# Minibinder variants against Immunity protein 8

The target was Immunity protein 8 from Amycolatopsis.

Target sequence: MKPKVRYFDAVDADLDDFSPEDPEDFWVPIQVIVGPADDAKAEELIQFTVCTPKALQAAVAREGFLMGRSLVIVDSADMVRIKEFITTEIEKIEAPTYAGVGVQLAWLGNFEFEDNAIS

Starting binder sequence: PDFEAIFRRFERIIERGANGELSFEELKKAYREVIRDKVEYGHLSPEIKRRFREILIALRPVTREAARRQ

Structure prediction before any mutation:
Amino acid sequence: MKPKVRYFDAVDADLDDFSPEDPEDFWVPIQVIVGPADDAKAEELIQFTVCTPKALQAAVAREGFLMGRSLVIVDSADMVRIKEFITTEIEKIEAPTYAGVGVQLAWLGNFEFEDNAIS
Amino acid sequence: PDFEAIFRRFERIIERGANGELSFEELKKAYREVIRDKVEYGHLSPEIKRRFREILIALRPVTREAARRQ
């Protein structure tokens, strides 16, 4: 069974016109809707944080430590390429069951609203 | 599309969710529907984009609270 990426969105940015003031310094949470390739009605919401090395350095300086899960670290503000990368990484997942796909998705990104319910 | 009707529907969902009248699954589905509507209408004015953003910001904590309660 395989996942399909359906939608990308960001609350704090316009992904259709992504023009950060500094293309080498941004930190953007992105929400991705995915579901089974063979069932268009089933959907899950996965979040990634797309950031540049400069923005990551600033975040570490503020927080002291970061676990680094669900980060997509990029060297450019090319949102088309960023979406293509995330799509490729998600859609190469394959498992015998969709629950197994979900386990692999949890390695890549953060299931929105469910991060403490699984453990 | 009638965006005011769409926004009024989502605002009612936020209100009902805040009052504990909707399940976690119903609120998650509503959150995804906001995203779907925002993305599928491909020529949104800045005002309409701002309204969708406000709905997502308001709906997120309501949905998180419902997750804790289940």
């Amino acid at each position: 069974m395989k996942p399909k990426v359906r939608y990308f969105d960001a609350v704090d940015a316009d992904l259709d016109d992504f023009s950060p003031e500094d293309p080498e310094d941004f930190w953007v949470p992105i929400q991705v809707i995915v579901g089974p390739a063979d069932d268009a009605k089933a959907e899950e919401l996965i979040q990634f944080t797309v950031c540049t090395p400069k923005a990551l350095q600033a975040a570490v300086a503020r927080e002291g430590f970061l676990m680094g899960r669900s980060l997509v670290i990029v060297d450019s503000a090319d949102m088309v390429r960023i979406k293509e990368f995330i799509t490729t990484e998600i859609e190469k997942i394959e498992a015998p069951t969709y629950a197994g796909v979900g386990v692999q998705l949890a390695w890549l990104g953060n299931f929105e609203f469910e991060d403490n319910a699984i453990s | 599309p009638d965006f005011e009707a769409i926004f009024r529907r989502f605002e009612r969902i936020i209100e009902r969710g805040a009052n504990g009248e909707l399940s976690f699954e119903e609120l998650k589905k509503a959150y995804r529907e906001v995203i779907r509507d925002k993305v599928e209408y491909g020529h949104l004015s800045p005002e309409i984009k701002r309204r969708f953003r406000e709905i997502l910001i308001a709906l997120r904590p309501v949905t998180r609270e419902a997750a804790r309660r289940q």

None of these binders was made or tested, and all structures and binding effects are predictions.

1. Val39→Leu produced weaker predicted binding than the starting design, which remained the template. Both side chains lay against target Tyr7 from the binder's second helix. With leucine, however, binder Arg36 lost its packing on that ring and binder Glu40 lost its hydrogen bond to it, suggesting that the longer side chain crowded its neighbours.

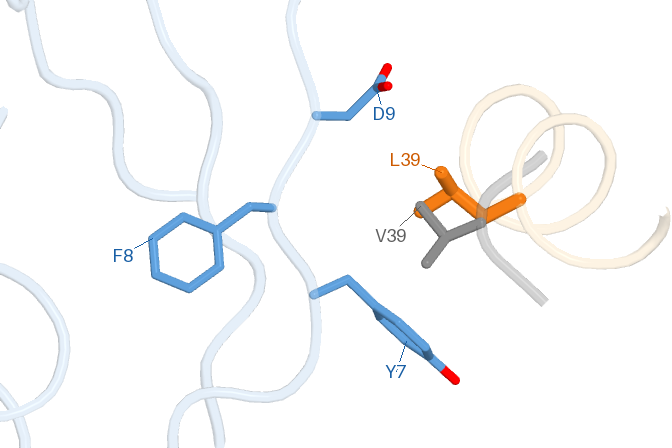
Val39→Leu beside target Tyr7, Phe8 and Asp9, with the old side chain in gray, the new one in orange and target residues in blue. The close-ups each come from a single predicted structure, whose polar contacts are dashed; some don't hold up in repeat predictions, and the text doesn't count them.

2. The Arg36→Leu/Ile57→Val variant was predicted to associate far less readily than the template. Leu36 kept the contact with target Tyr7 and added target Ile33, while Val57, in the third helix, hardly reached the target Val11 that isoleucine had rested on. The binder shifted, and its Arg32 lost a salt bridge to target Glu43. Either edit could have been responsible.

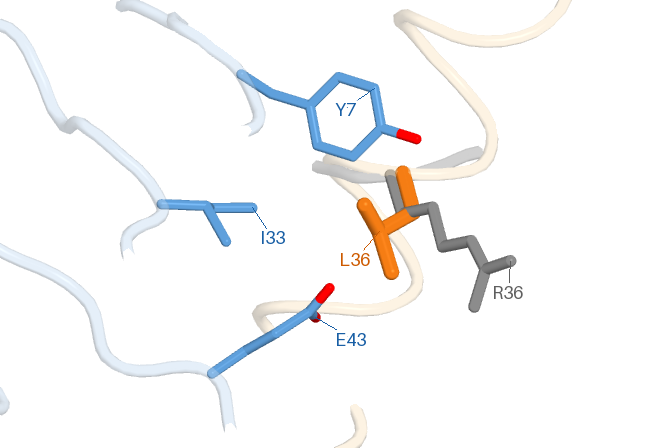
Arg36→Leu with target Tyr7, Ile33 and Glu43.

3. With Arg32→Asn/Thr63→Trp, the binder's modelled hold loosened greatly, and no reliable arrangement of the complex emerged. Binder Arg32 had lain along target Ile33 and paired with Glu43, while binder Thr63 had touched target Phe113. Asparagine may have been too short or tryptophan too bulky.

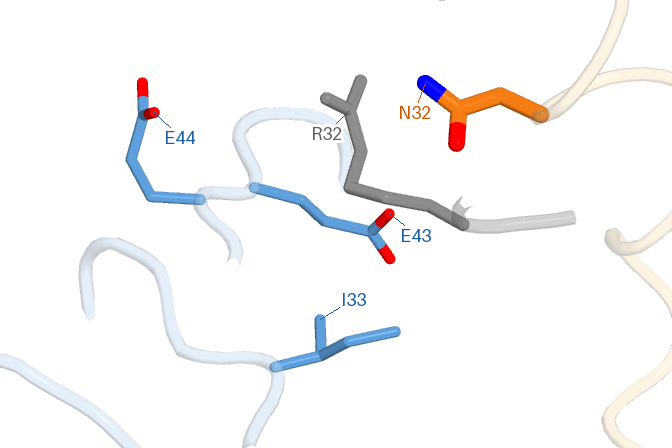
Arg32→Asn, laid onto the template's pose, with target Ile33, Glu43 and Glu44.

4. Phe24→Tyr/Leu56→His produced much weaker predicted binding and left the binder's placement uncertain. Binder Phe24 had packed against target Phe113, and binder Leu56 against target Val11. Both edits brought polar atoms to a hydrophobic contact, a plausible cost, though their effects could not be separated.

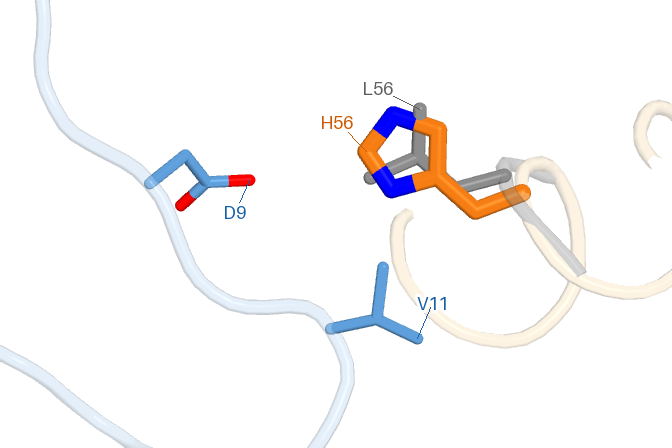
Leu56→His, laid onto the template's pose, with target Asp9 and Val11.

5. The Glu40→Phe/Lys49→Arg variant was expected to associate less readily than the template. Arg49, in the third helix, preserved the lysine's salt bridge to target Asp14. Phe40 gave up the glutamate's hydrogen bond to target Tyr7 and found no stable contact, although binder Ile35 now touched that ring. Position 40 seemed the likelier cause, but the edits were not tested apart.

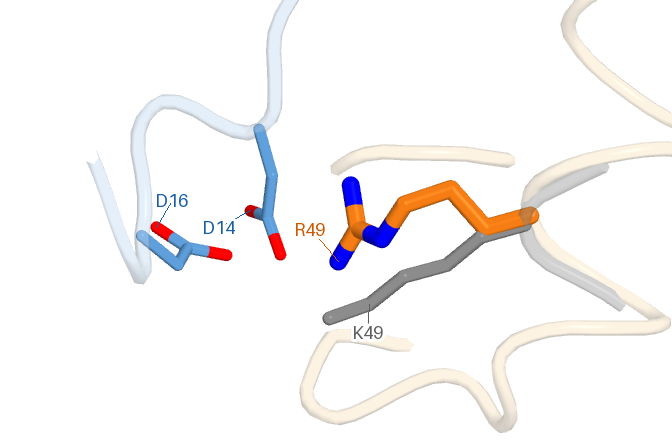
Lys49→Arg with target Asp14 and Asp16.

6. With Glu40→Val, the predicted hold became far looser, and the binder could not be placed with confidence. Valine cannot accept a hydrogen bond from target Tyr7, and its branched side chain is less suited to a helix. Since Phe40 had also lacked that bond yet allowed a docked complex, the lost bond was probably only part of the explanation.

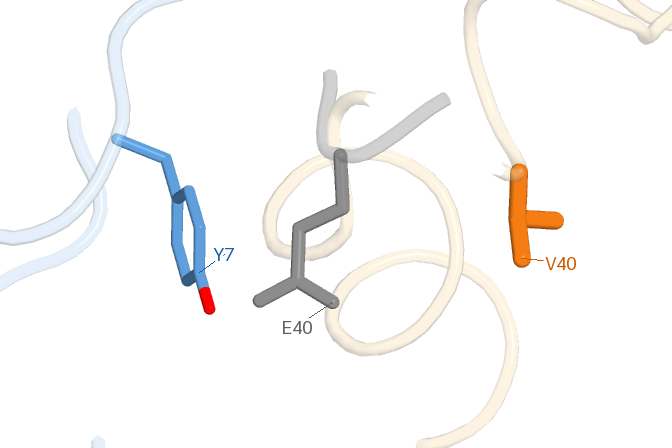
Glu40→Val, laid onto the template's pose, with target Tyr7.

7. What Arg32→Asp/Glu40→Phe produced was much weaker computed binding, with no dependable docked structure. The pair removed the binder's salt bridge to target Glu43 and its hydrogen bond to target Tyr7. Phe40 had been compatible with docking in variant 5, so suspicion fell on Asp32, which set a negative charge near target Glu43 and Glu44.

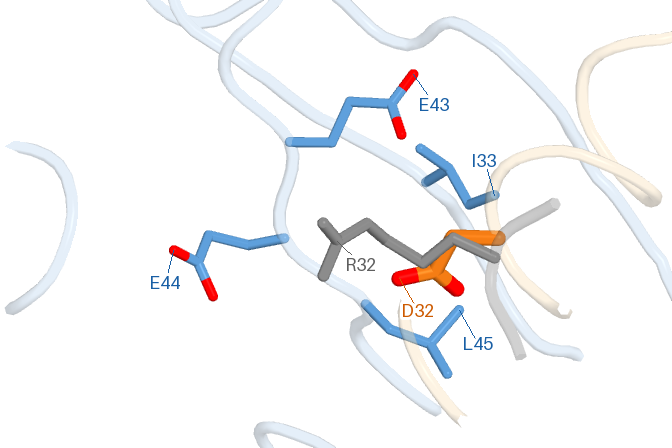
Arg32→Asp, laid onto the template's pose, with target Ile33, Glu43, Glu44 and Leu45.

8. The Lys38→Ile variant was predicted to associate far less readily than the template, and its position on the target was unresolved. From the second helix, Lys38 had made a salt bridge to target Asp9 and a hydrogen bond to the backbone of target Ala10. Isoleucine can do neither, and probably left these polar groups without a partner.

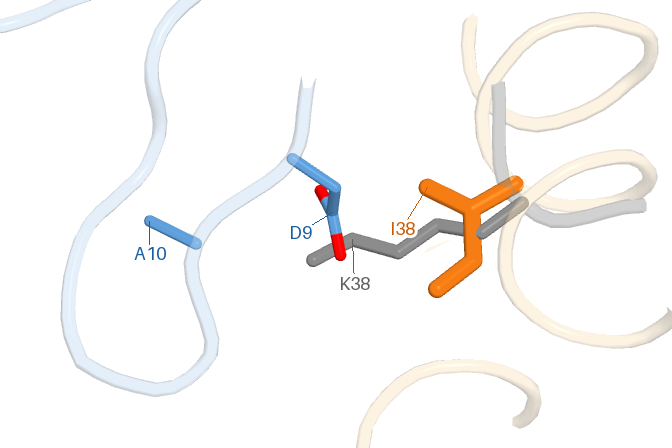
Lys38→Ile with target Asp9 and Ala10.

9. With Tyr31→Leu/Ile35→Phe, the modelled hold loosened sharply, and no trustworthy pose remained. Binder Tyr31 had hydrogen-bonded to target Gln31 and packed against target Leu45 and Phe113. One helical turn away, binder Ile35 had covered target Asp9, Gln31 and Ile33. Losing the tyrosine's ring and hydroxyl, forcing in a phenylalanine, or both could have spoiled this central fit.

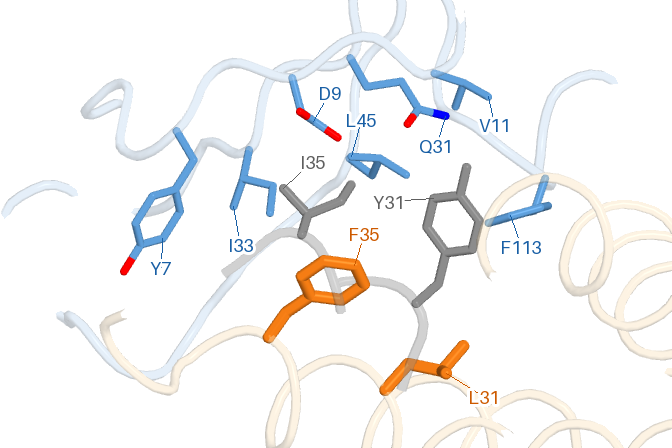
Tyr31→Leu/Ile35→Phe, laid onto the template's pose, with target Tyr7, Asp9, Val11, Gln31, Ile33, Leu45 and Phe113.

10. Arg32→Leu left predicted binding about the same, and the template was kept. Leucine gave up the salt bridge to target Glu43 but still packed on target Ile33 and Glu43, and also reached Leu45. Binder Lys28 gained a salt bridge to target Glu44 while leaving Phe113. Position 32 apparently could do without a positive charge if it supplied hydrophobic packing.

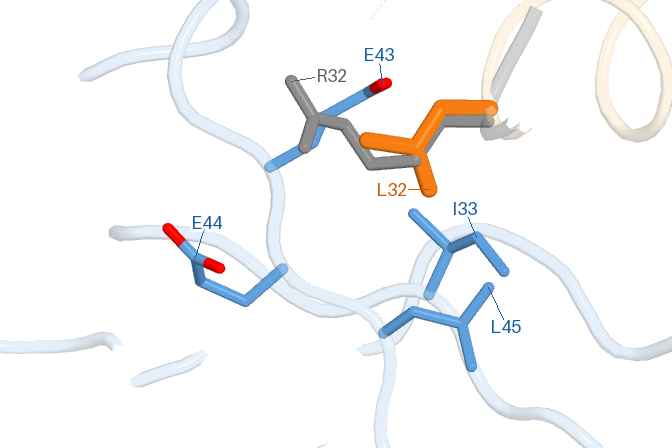
Arg32→Leu with target Ile33, Glu43, Glu44 and Leu45.

11. The Thr63→Val/Arg64→Tyr variant was predicted to associate more readily, and became the template. Late in the third helix, Val63 kept the contact with target Phe113, with a methyl in place of threonine's hydroxyl. Tyr64 gave up the arginine's salt bridge to target Glu112, stayed on Phe113 and reached Asn116. Binder Lys28 switched from target Glu114 to Glu112, and binder Arg32 traded its Glu43 salt bridge for a bond to that residue's backbone. A less polar surface around Phe113 may have helped, but neither edit could be credited alone.

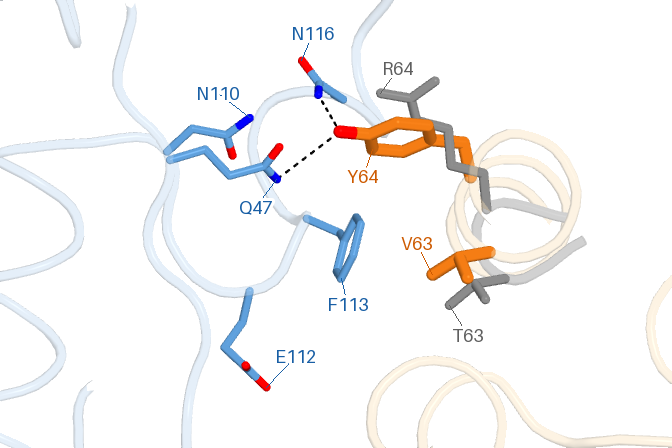
Thr63→Val/Arg64→Tyr with target Gln47, Asn110, Glu112, Phe113 and Asn116.

12. With Ala67→Arg, the predicted hold was essentially unchanged, and the edit was not kept. Near the binder's C-terminus, alanine had only grazed target Phe113, whereas arginine hydrogen-bonded to its backbone. Binder Lys28 and Arg32 swapped their salt bridges to target Glu112 for ones to Glu114 and Glu43, respectively, so gains and losses may have cancelled.

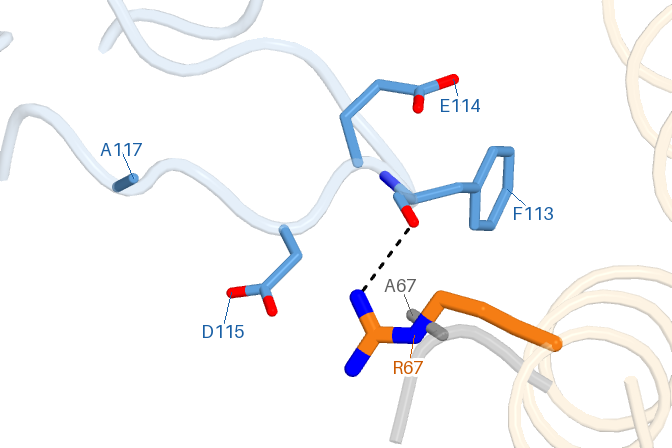
Ala67→Arg with target Phe113, Glu114, Asp115 and Ala117.

13. Tyr64→Val produced tighter predicted binding, and this variant, still carrying Val63, became the template. Valine retained the packing on target Phe113 and Asn116, and binder Ala67 now settled against target Asn116 and Ala117. The smaller side chain probably let the end of the third helix sit closer to the short helix at the target's C-terminus.

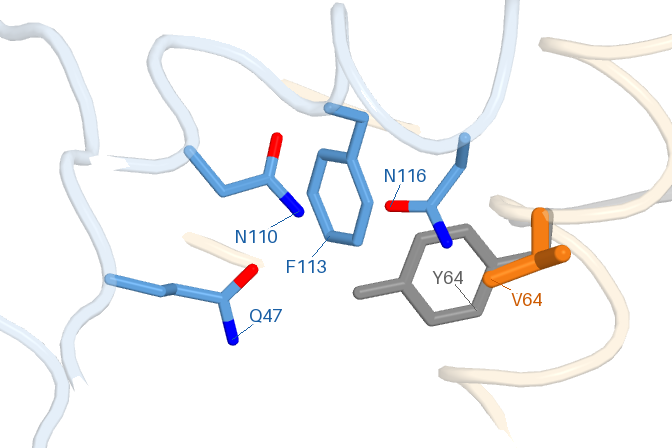
Tyr64→Val with target Gln47, Asn110, Phe113 and Asn116.

14. The Phe7→Lys/Val64→Tyr variant was expected to associate far less readily than the template. Tyr64 formed hydrogen bonds with target Asp115 and Asn116, but binder Ala67 lost its packing on Asn116 and Ala117. Binder position 7, in the first helix, had no lasting target contact with either side chain. The drop exceeded what variant 13 had gained, which suggested that Lys7 also hurt, perhaps by disturbing the binder's own core.

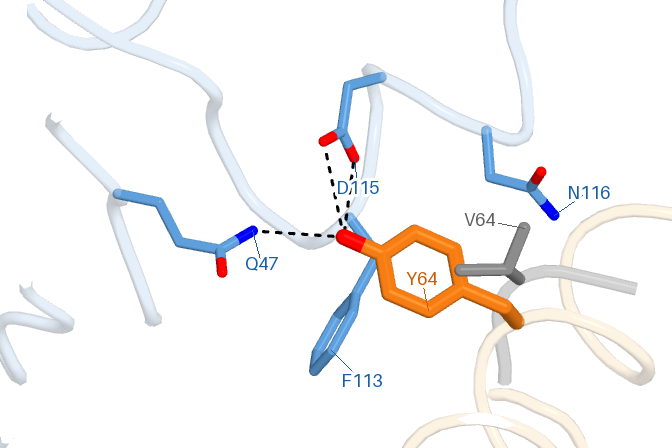
Val64→Tyr with target Gln47, Phe113, Asp115 and Asn116.

15. With Ala67→Arg on the Val64 template, the modelled hold loosened. Arginine again bonded to the backbone of target Phe113, but the alanine's packing on target Asn116 and Ala117 was lost, as was binder Val64's contact with Asn116. The edit had been neutral in variant 12, probably because alanine then had no such close fit to lose.

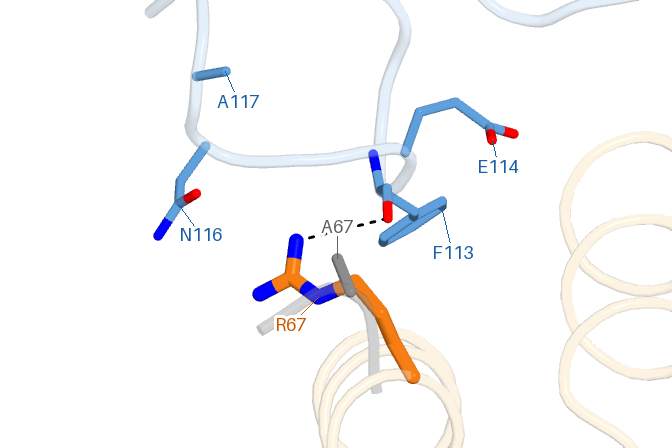
Ala67→Arg with target Phe113, Glu114, Asn116 and Ala117.

16. What Leu56→Arg produced was weaker predicted binding. Arginine still packed on target Val11 and added a salt bridge to target Asp9 and a hydrogen bond to target Gln31. Further along the helix, however, binder Val64 and Ala67 lost their contacts with the target's C-terminal helix. The new polar bonds apparently did not repay that loss or the cost of partly burying a charge.

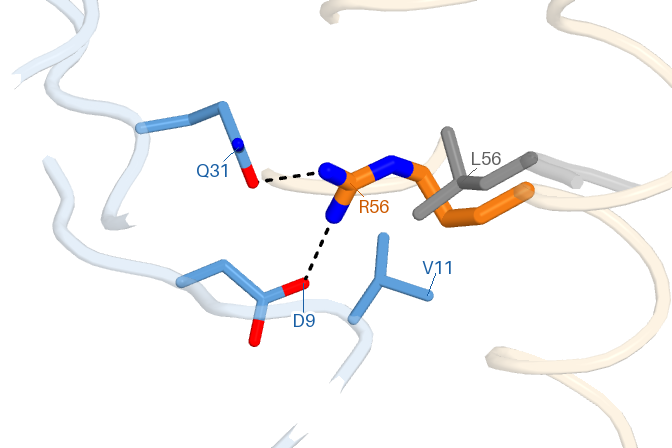
Leu56→Arg with target Asp9, Val11 and Gln31.

17. The Leu56→Val variant was predicted to associate about as readily as the template, and was not adopted. Valine preserved the contact with target Val11, although binder Ile35 no longer touched target Leu45. Hydrophobic character seemed to matter more here than exact length.

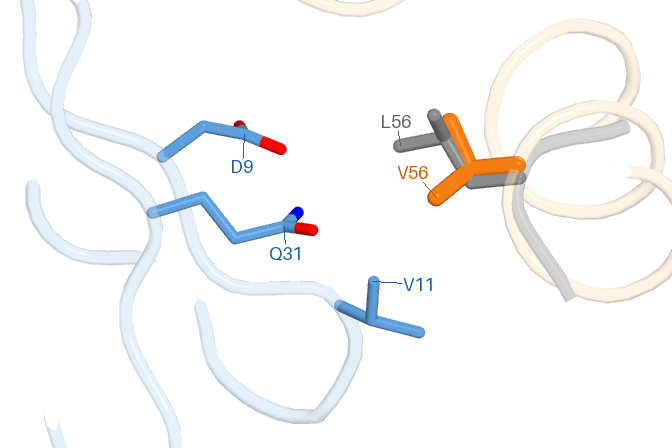
Leu56→Val with target Asp9, Val11 and Gln31.

18. With Arg32→Asp alone, the computed hold loosened drastically, and no credible placement was found. In the template, binder Arg32 had spanned target Ile33, Glu43, Glu44 and Leu45 and made a salt bridge to target Glu112. Since uncharged leucine had been tolerated earlier, aspartate probably suffered from both poor packing and repulsion by these glutamates.

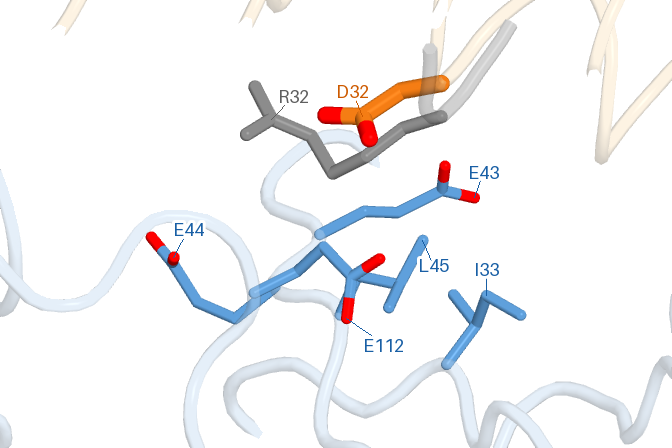
Arg32→Asp with target Ile33, Glu43, Glu44, Leu45 and Glu112.

The best design overall was variant 13, which differed from the start by Thr63→Val/Arg64→Val. It had a confidently modelled interface and was predicted to bind far better than the starting design.

Final binder sequence: PDFEAIFRRFERIIERGANGELSFEELKKAYREVIRDKVEYGHLSPEIKRRFREILIALRPVVVEAARRQ

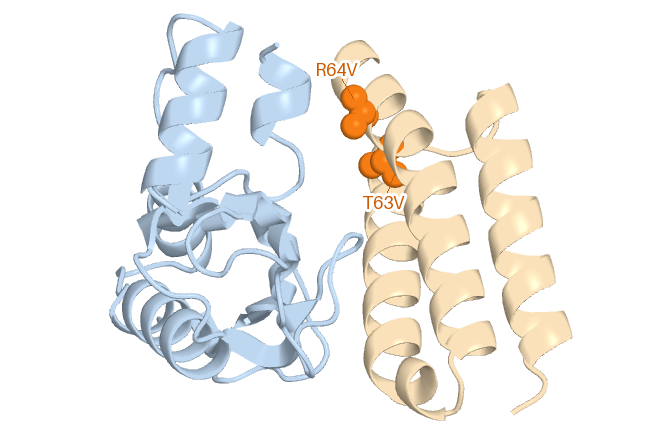
The final complex, with the target in pale blue, the binder in pale orange and the side chains that differ from the start as orange spheres.

The predictions favored a binder whose second and third helices laid well-fitted hydrophobic side chains on the target and met its surrounding acidic residues with positive charges. Binder Tyr31 and Ile35 covered the strands around target Gln31, Ile33 and Leu45, while binder Phe24, Tyr31, Arg60 and Val63 gathered around target Phe113. Compact Val64 and Ala67 suited the target's C-terminal helix. Valine was preferred to leucine at binder position 39, against target Tyr7. Either served at position 56, which shared target Val11 with binder Ile57.

Among the binder's charged residues, the predictions favored keeping Lys38 opposite target Asp9, and Arg32, or a leucine, beside target Ile33 and Glu43. Binder Lys28 and Lys49 paired with target Glu112 and Asp14. Glu40 was best left alone, although its bond to target Tyr7 was absent from the final model.

The predictions disfavored an acid at binder position 32, isoleucine at 38, valine at 40, arginine at 56, bulky side chains at 64 and 67 once the helix end fitted closely, and probably a charge in place of binder Phe7. Added hydrogen bonds and salt bridges did not improve predicted binding when they came at the expense of close packing.